The binder covers a surface of an Actinomycetes acetyltransferase where a glycine-rich loop runs into the start of a helix. Beside it, a second helix presents a hydrophobic patch bordered by charged side chains.

Target sequence: MDVTVVDNPPAGRFEARTPTGEVAGFAEYTRSSSRIIFTHTEVDPAYKGTGVGSALAAGALDSARAQGLAVIPRCPFIKAYIDRHPAYADLVRRPSTSSPAHEPAPGAGPTAGP

Starting sequence of the 80-residue minibinder: MEIKVIMYDRDGGSVIVVVRINRKYGYIYGPAYVYLKNGKIEADIELIDFEEYEYVELTKEEKEVIRKMAIRIFREIILQ

Modelled complex:
């Protein structure tokens, strides 16, 4: 699938756009000066299974790195992508498995994942 | 028990499948990562309690249902 991943800050999301300008999928976020929280990822049904979601994750994570942002993957798709693509591991705050860390969530409410 | 697939997509020769479990006090979300290892389809399942942002202990029944759903999707996308 040939898509370009672009940031849409007014909408609070990265978009995977086709050569004709259609949005094949998007990754929603909230952000502060120091971090970006990925909250929901969606791929249009017409493009499911084609790799658009993986392209979105890579493009969004590359952008977060270029901006010096820490990543909090509250979106399950992007979390799984990062777990299997360790080049992005250094950006990430992982979910705790024992006790609350000294790095609490940024106060964002729960979201309906992907 | 309500378990739904809410998204999936190809990641190279593997598939990421996102599932949601409806539990008494909310939804638990997370991925199953599905791949071939030594000719066998494997699924790594790591769901997160959305409210606590912590990995979740799943029952044997929940894991088996999720695994079957994830493997079916892998066959449809990769092995067709």
């Amino acid at each position: 699938m040939d898509v370009t991943v672009v940031d849409n800050p007014p909408a609070g999301r990265f978009e995977a756009r086709t050569p004709t300008g259609e949005v094949a999928g998007f990754a929603e976020y909230t952000r502060s000066s120091s971090r970006i929280i990925f909250t929901h990822t969606e791929v249009d049904p017409a493009y499911k299974g084609t790799g658009v979601g993986s392209a979105l994750a890579a493009g969004a994570l590359d952008s977060a790195r270029a901006q010096g942002l820490a990543v909090i993957p509250r979106c399950p798709f992007i979390k799984a992508y990062i777990d299997r693509h360790p080049a992005y591991a250094d950006l990430v705050r992982r979910p705790s498995t024992s006790s609350p860390a000294h790095e609490p969530a940024p106060g964002a409410g729960p979201t309906a994942g992907p | 028990m309500e378990i739904k697939v809410i998204m999936y997509d190809r990641d190279g020769g593997s598939v990421i499948v996102v599932v949601r479990i409806n539990r008494k006090y909310g939804y638990i979300y997370g991925p199953a990562y599905v791949y071939l290892k030594n000719g066998k389809i494997e699924a790594d399942i790591e769901l997160i309690d959305f409210e606590e942002y912590e990995y979740v202990e799943l029952t044997k029944e929940e894991k088996e249902v999720i695994r079957k759903m994830a493997i079916r999707i892998f066959r449809e996308i990769i092995l067709q």

Nothing here is measured; all structures and outcomes are predictions.

At the outset, binder D9 on strand 1 hydrogen-bonds to the target backbone from G49 to G53. Binder I16 and V18 on strand 2 cover the target patch of P76, F77, A80 and Y81, while strands 3 and 4 meet its border at K79, D83 and R84. Each variant is built on the running best, initially the starting design.

## Variant 1: Y8S/R10T/V18M

After Y8S/R10T/V18M, predicted binding deteriorates sharply. Binder Y8 and R10 previously rest against target K48 and G49, and binder V18 against target P76 and F77. The variant cannot be placed reliably on the target, so contacts cannot reveal which swap is responsible.

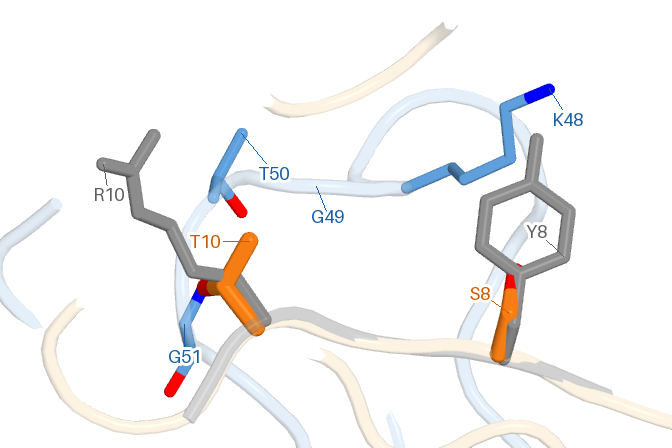
Y8S and R10T near target K48 to G51, with old side chains gray, new ones orange and target residues blue. In every panel, a dashed line is a polar contact in that particular model; the text goes by what most predictions agree on, which may be fewer bonds.

## Variant 2: I6Y/Y33N

I6Y/Y33N makes no appreciable difference to modelled complex formation and is not kept. On strand 1, tyrosine reaches target H40, whereas isoleucine has no steady partner. On strand 3, asparagine preserves the packing against target R84, suggesting that this contact needs no aromatic ring.

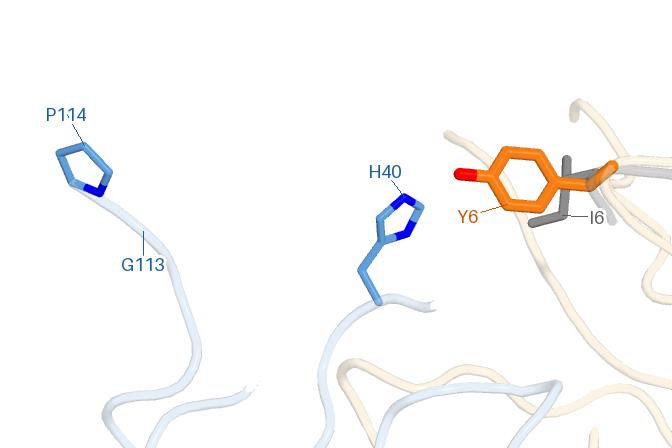
I6Y with target H40, G113 and P114.

## Variant 3: I48L/E54I

I48L/E54I helps predicted binding, and the variant becomes the running best. Leucine on strand 4 lies against target K79, as isoleucine does, and the new binder I54 only grazes target P100 from a loop. These small differences do not explain the gain.

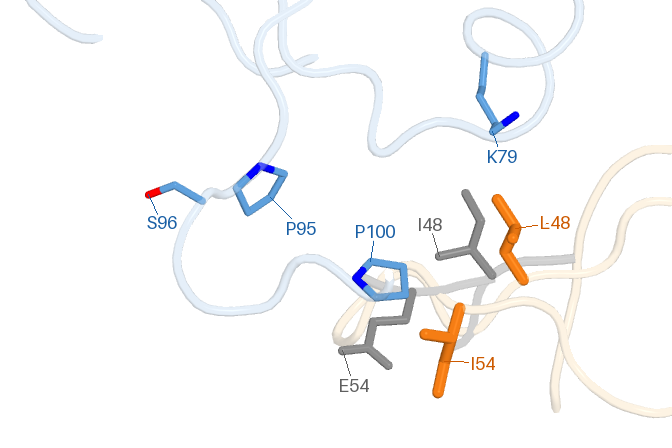
I48L and E54I with target K79, P95 and P100.

## Variant 4: I16M/E52D

Set against the running best, I16M/E52D is far inferior in computed binding. Methionine meets the same target F77, A80 and Y81 as isoleucine, while the shortened loop residue loses a faint contact with target S98. The binder shifts, and its D44 loses a salt bridge to target R84. Flexible methionine may seat less firmly than a branched side chain, although its effect is not isolated.

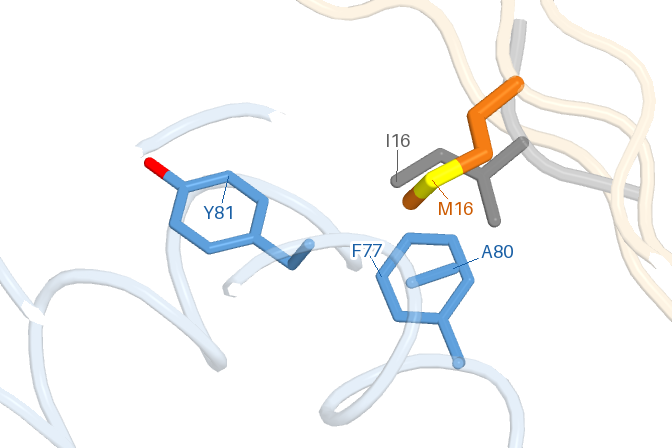
I16M with target F77, A80 and Y81.

## Variant 5: P31S/V56K

Once P31S/V56K is introduced, the design is predicted to bind much more tightly, and both swaps are carried forward. Serine on strand 3 makes less contact with target A80 than proline does, and binder loop position 56 stays off the interface. The binder resettles, bringing its I6 and L48 onto target P76. Proline lacks a backbone NH and fits poorly in strands, so removing it may relax the sheet, but V56K could also contribute.

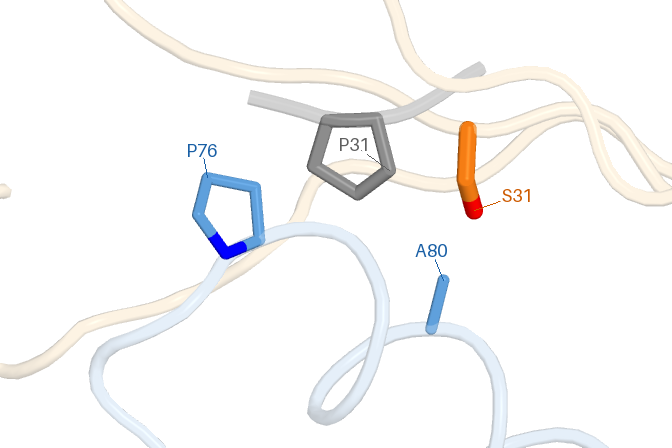
P31S with target P76 and A80.

## Variant 6: M7W/Y33D

For M7W/Y33D, the modelled interface binds far worse. Tryptophan on strand 1 keeps methionine's contacts with target T41 and F77 and adds V43, while aspartate still touches target R84. However, the binder moves, breaking salt bridges from its D44 and E52 to target R84 and R74, respectively. Either the added bulk or the added charge could be the cause.

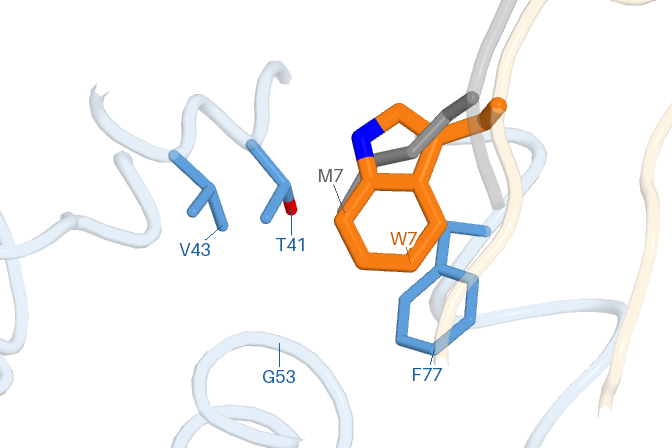
M7W with target T41, V43 and F77.

## Variant 7: I6Q/D11E/L48F

Following I6Q/D11E/L48F, predicted binding declines. Glutamine gives up isoleucine's contact with target P76. Glutamate on strand 1 retains the hydrogen bond to target H85 and adds packing, while phenylalanine leaves target A80 and spreads onto R74, C75 and P110. Touching more of the target need not mean fitting it better.

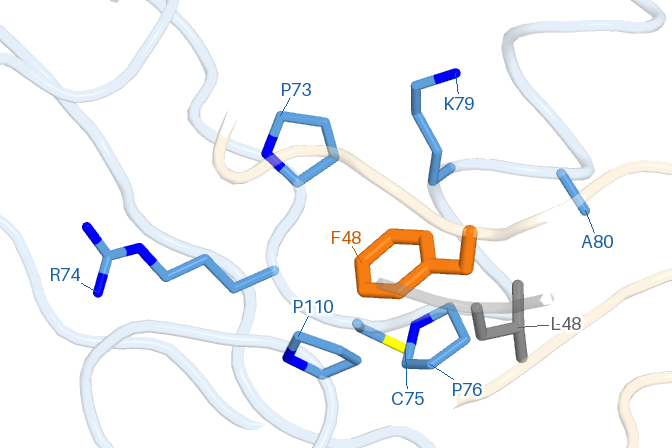
L48F with target R74, C75, P76, K79, A80 and P110.

## Variant 8: R10N/I54L/Y55M

The computed consequence of R10N/I54L/Y55M for binding is negligible, so the running best stands. Asparagine loses arginine's packing against target G49 and T50 but keeps the hydrogen bond to target S54, which uses the binder's backbone. Binder loop positions 54 and 55 have no steady partners before or after.

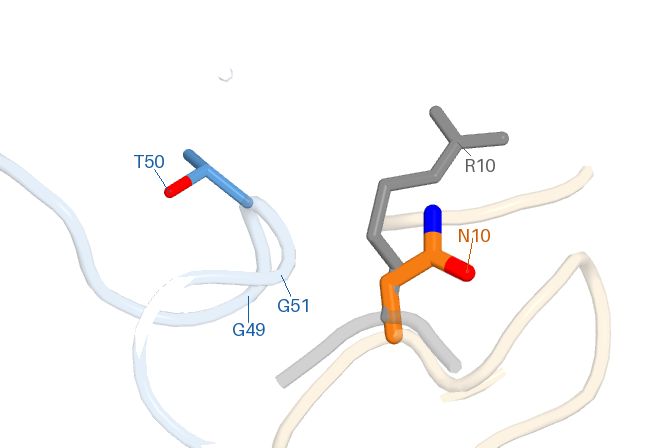
R10N with target G49, T50 and G51.

## Variant 9: Y8Q/Y33F/I54V

Y8Q/Y33F/I54V neither helps nor hurts predicted binding and is set aside. Glutamine holds on to target K48 but not G49, and valine remains clear of the target. Phenylalanine still leans on target R84, so the hydroxyl of binder Y33 appears dispensable.

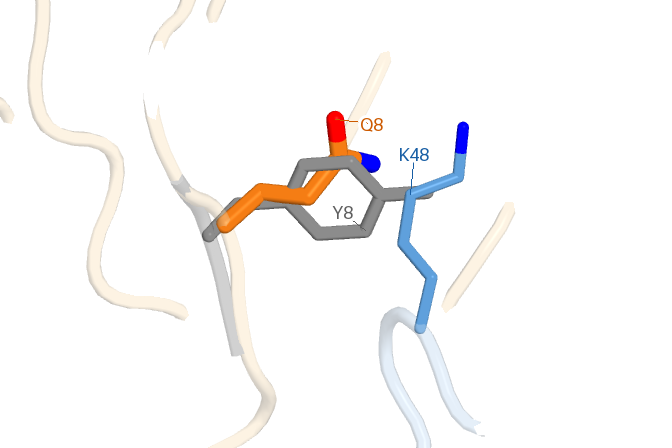
Y8Q beside target K48, with the old binder laid onto the new pose.

## Variant 10: R10Q/I54Y

R10Q/I54Y is about equal in modelled binding to the running best, which stays in place. Glutamine trades arginine's packing for a hydrogen bond to the backbone of target G49, while binder D9 loses its own bond there. The bond to target S54 persists, and tyrosine finds no lasting contact.

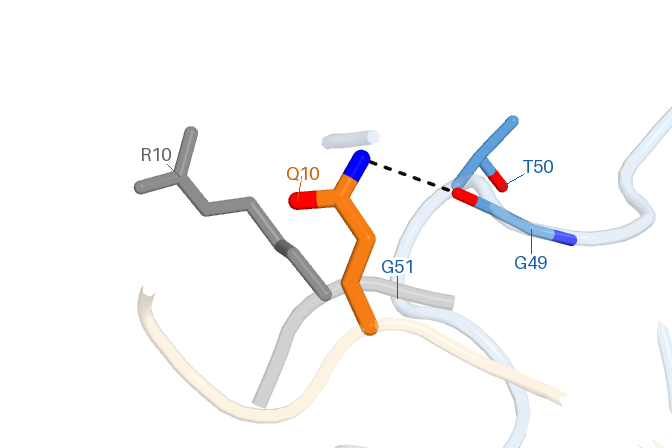
R10Q with target G49, T50 and G51.

## Variant 11: E46Y/L48E

With E46Y/L48E on strand 4, the design becomes a weaker predicted binder. Tyrosine replaces the salt bridge to target R84 with a hydrogen bond and packing. The new glutamate pairs with target K79, but leaves target P76 and sits near the like-charged D83. Repulsion and lost hydrophobic cover may outweigh the new salt bridge.

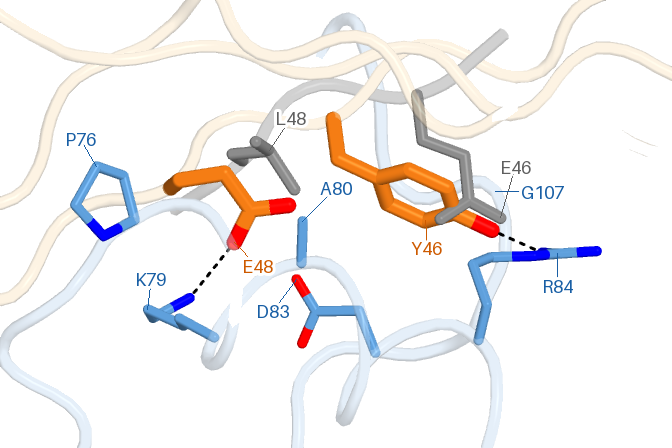
E46Y and L48E with target P76, K79, D83 and R84.

## Variant 12: D9Q/R10N/E46H

For D9Q/R10N/E46H, the interface is expected to bind worse. Glutamine still bonds to the target backbone from T50 to G53, but no longer to G49 or S54. Histidine only brushes target R84, forfeiting the salt bridge. Since R10N is tolerated in variant 8, the lost carboxylates are the likelier causes. Aspartate in particular suits the start of a helix, where free backbone NH groups welcome negative charge.

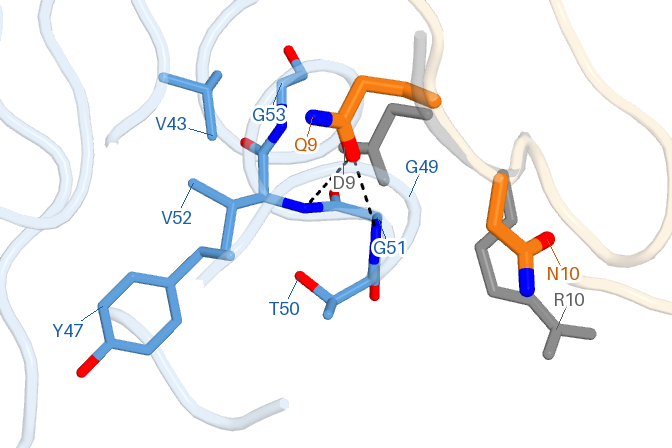
D9Q and R10N with target G49 to G53.

## Variant 13: I16L/E42V/D49K

After I16L/E42V/D49K, predicted binding improves, giving a new running best. Leucine covers target A80 as well as F77 and Y81, the pair that isoleucine touches at this stage. In the binder's loop, K49 turns a glancing contact with target K79 into a hydrogen bond through its own backbone, while binder position 42 stays off the interface. Binder S31 also gains a hydrogen bond to target R84. Fuller packing and new bonds plausibly share the credit.

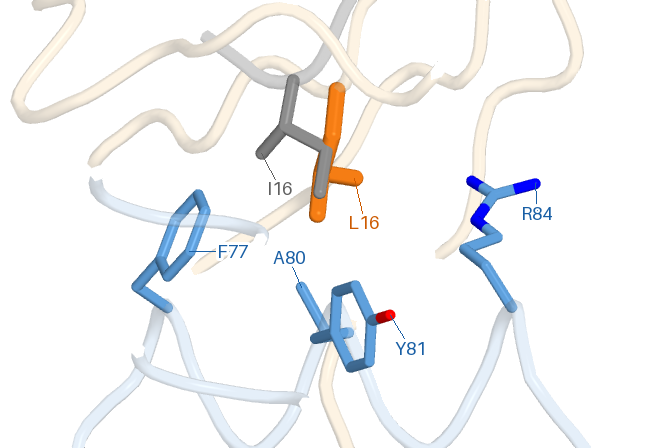
I16L with target F77, A80, Y81 and R84.

## Variant 14: D9I/S31E/I54V

D9I/S31E/I54V brings a large loss in modelled binding. The side chain of binder I9 cannot accept hydrogen bonds, so the network with target T50 to S54 disappears. Binder L16 and V18 also come away from target F77. Glutamate pairs with target R84 but lies near D83, and valine remains peripheral. Loss of the aspartate anchor is the most plausible explanation.

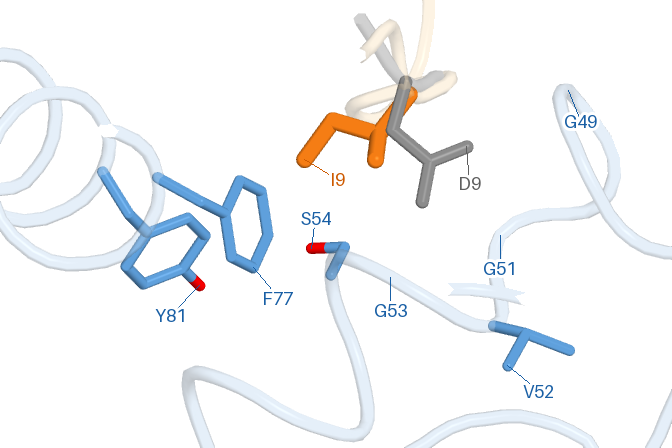
D9I with target G51 to S54, F77 and Y81.

## Variant 15: E46W/L48F

E46W/L48F greatly hurts computed binding. Tryptophan exchanges the salt bridge to target R84 for a hydrogen bond and packing with D83, and phenylalanine adds target K79 to leucine's contacts. The binder shifts, and its S31 and D44 each lose hydrogen bonding to target R84. The large rings may disturb the polar cluster around that arginine.

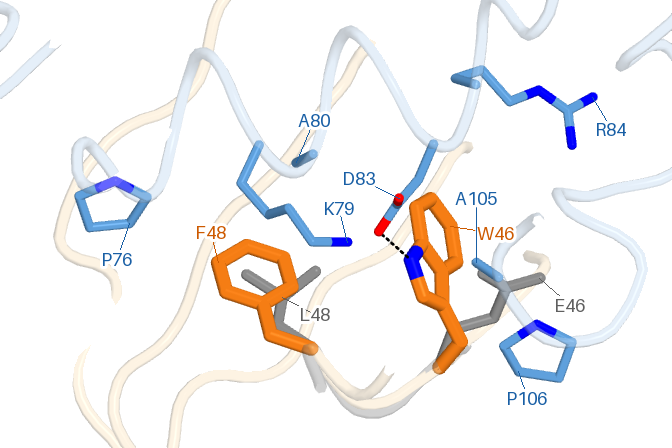
E46W and L48F with target P76, K79, D83 and R84, the old binder laid onto the new pose.

## Variant 16: I6N/R10N

Compared with the running best, I6N/R10N is essentially indistinguishable in predicted binding and is not adopted. Binder position 6 moves from target P76 to P114, and binder position 10 again keeps its backbone bond to target S54. Neither original side chain appears essential.

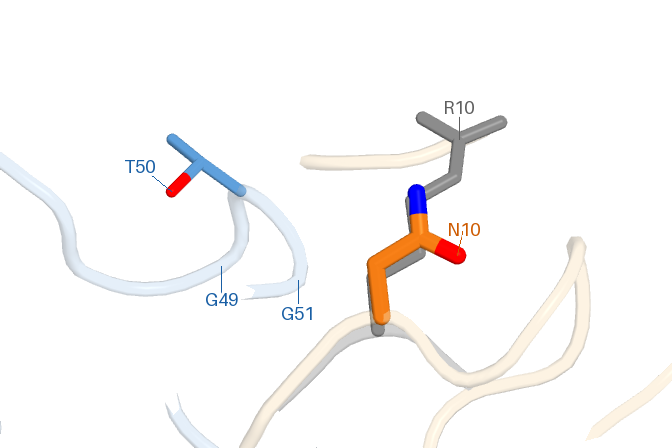
R10N beside target G49 to G51.

## The resulting design

The overall best is variant 13, which carries I16L/P31S/E42V/I48L/D49K/E54I/V56K and is predicted to bind far better than the start, with a confidently modelled interface.

Final sequence: MEIKVIMYDRDGGSVLVVVRINRKYGYIYGSAYVYLKNGKIVADIELLKFEEYIYKELTKEEKEVIRKMAIRIFREIILQ

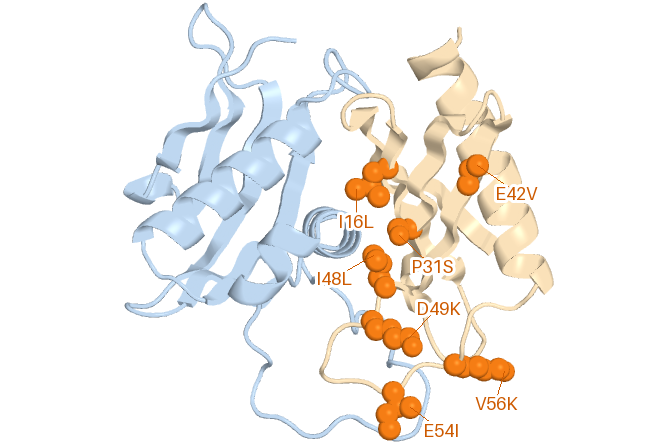
The final complex, with the target pale blue, the binder pale orange and side chains that differ from the start as orange spheres.

## What this target wants

Because the swaps come in groups, preferences at single positions are inferences. The predictions favor aspartate at binder position 9, accepting hydrogen bonds where the target's glycine-rich loop enters a helix. Over the hydrophobic patch, they favor moderately sized nonpolar side chains: binder M7, L16, V18 and L48. Around target R84, they favor small polar and acidic partners: binder S31, D44 and E46. Binder positions 6, 10, 33 and 54 each accept several side chains.

The predictions argue against removing the carboxylate at binder position 9 or 46, placing large rings at 7, 46 or 48, using methionine at 16, or adding acidic groups near target D83. They favor a binder that keeps its aspartate anchor, hydrophobic cover and bonds to target R84 intact together.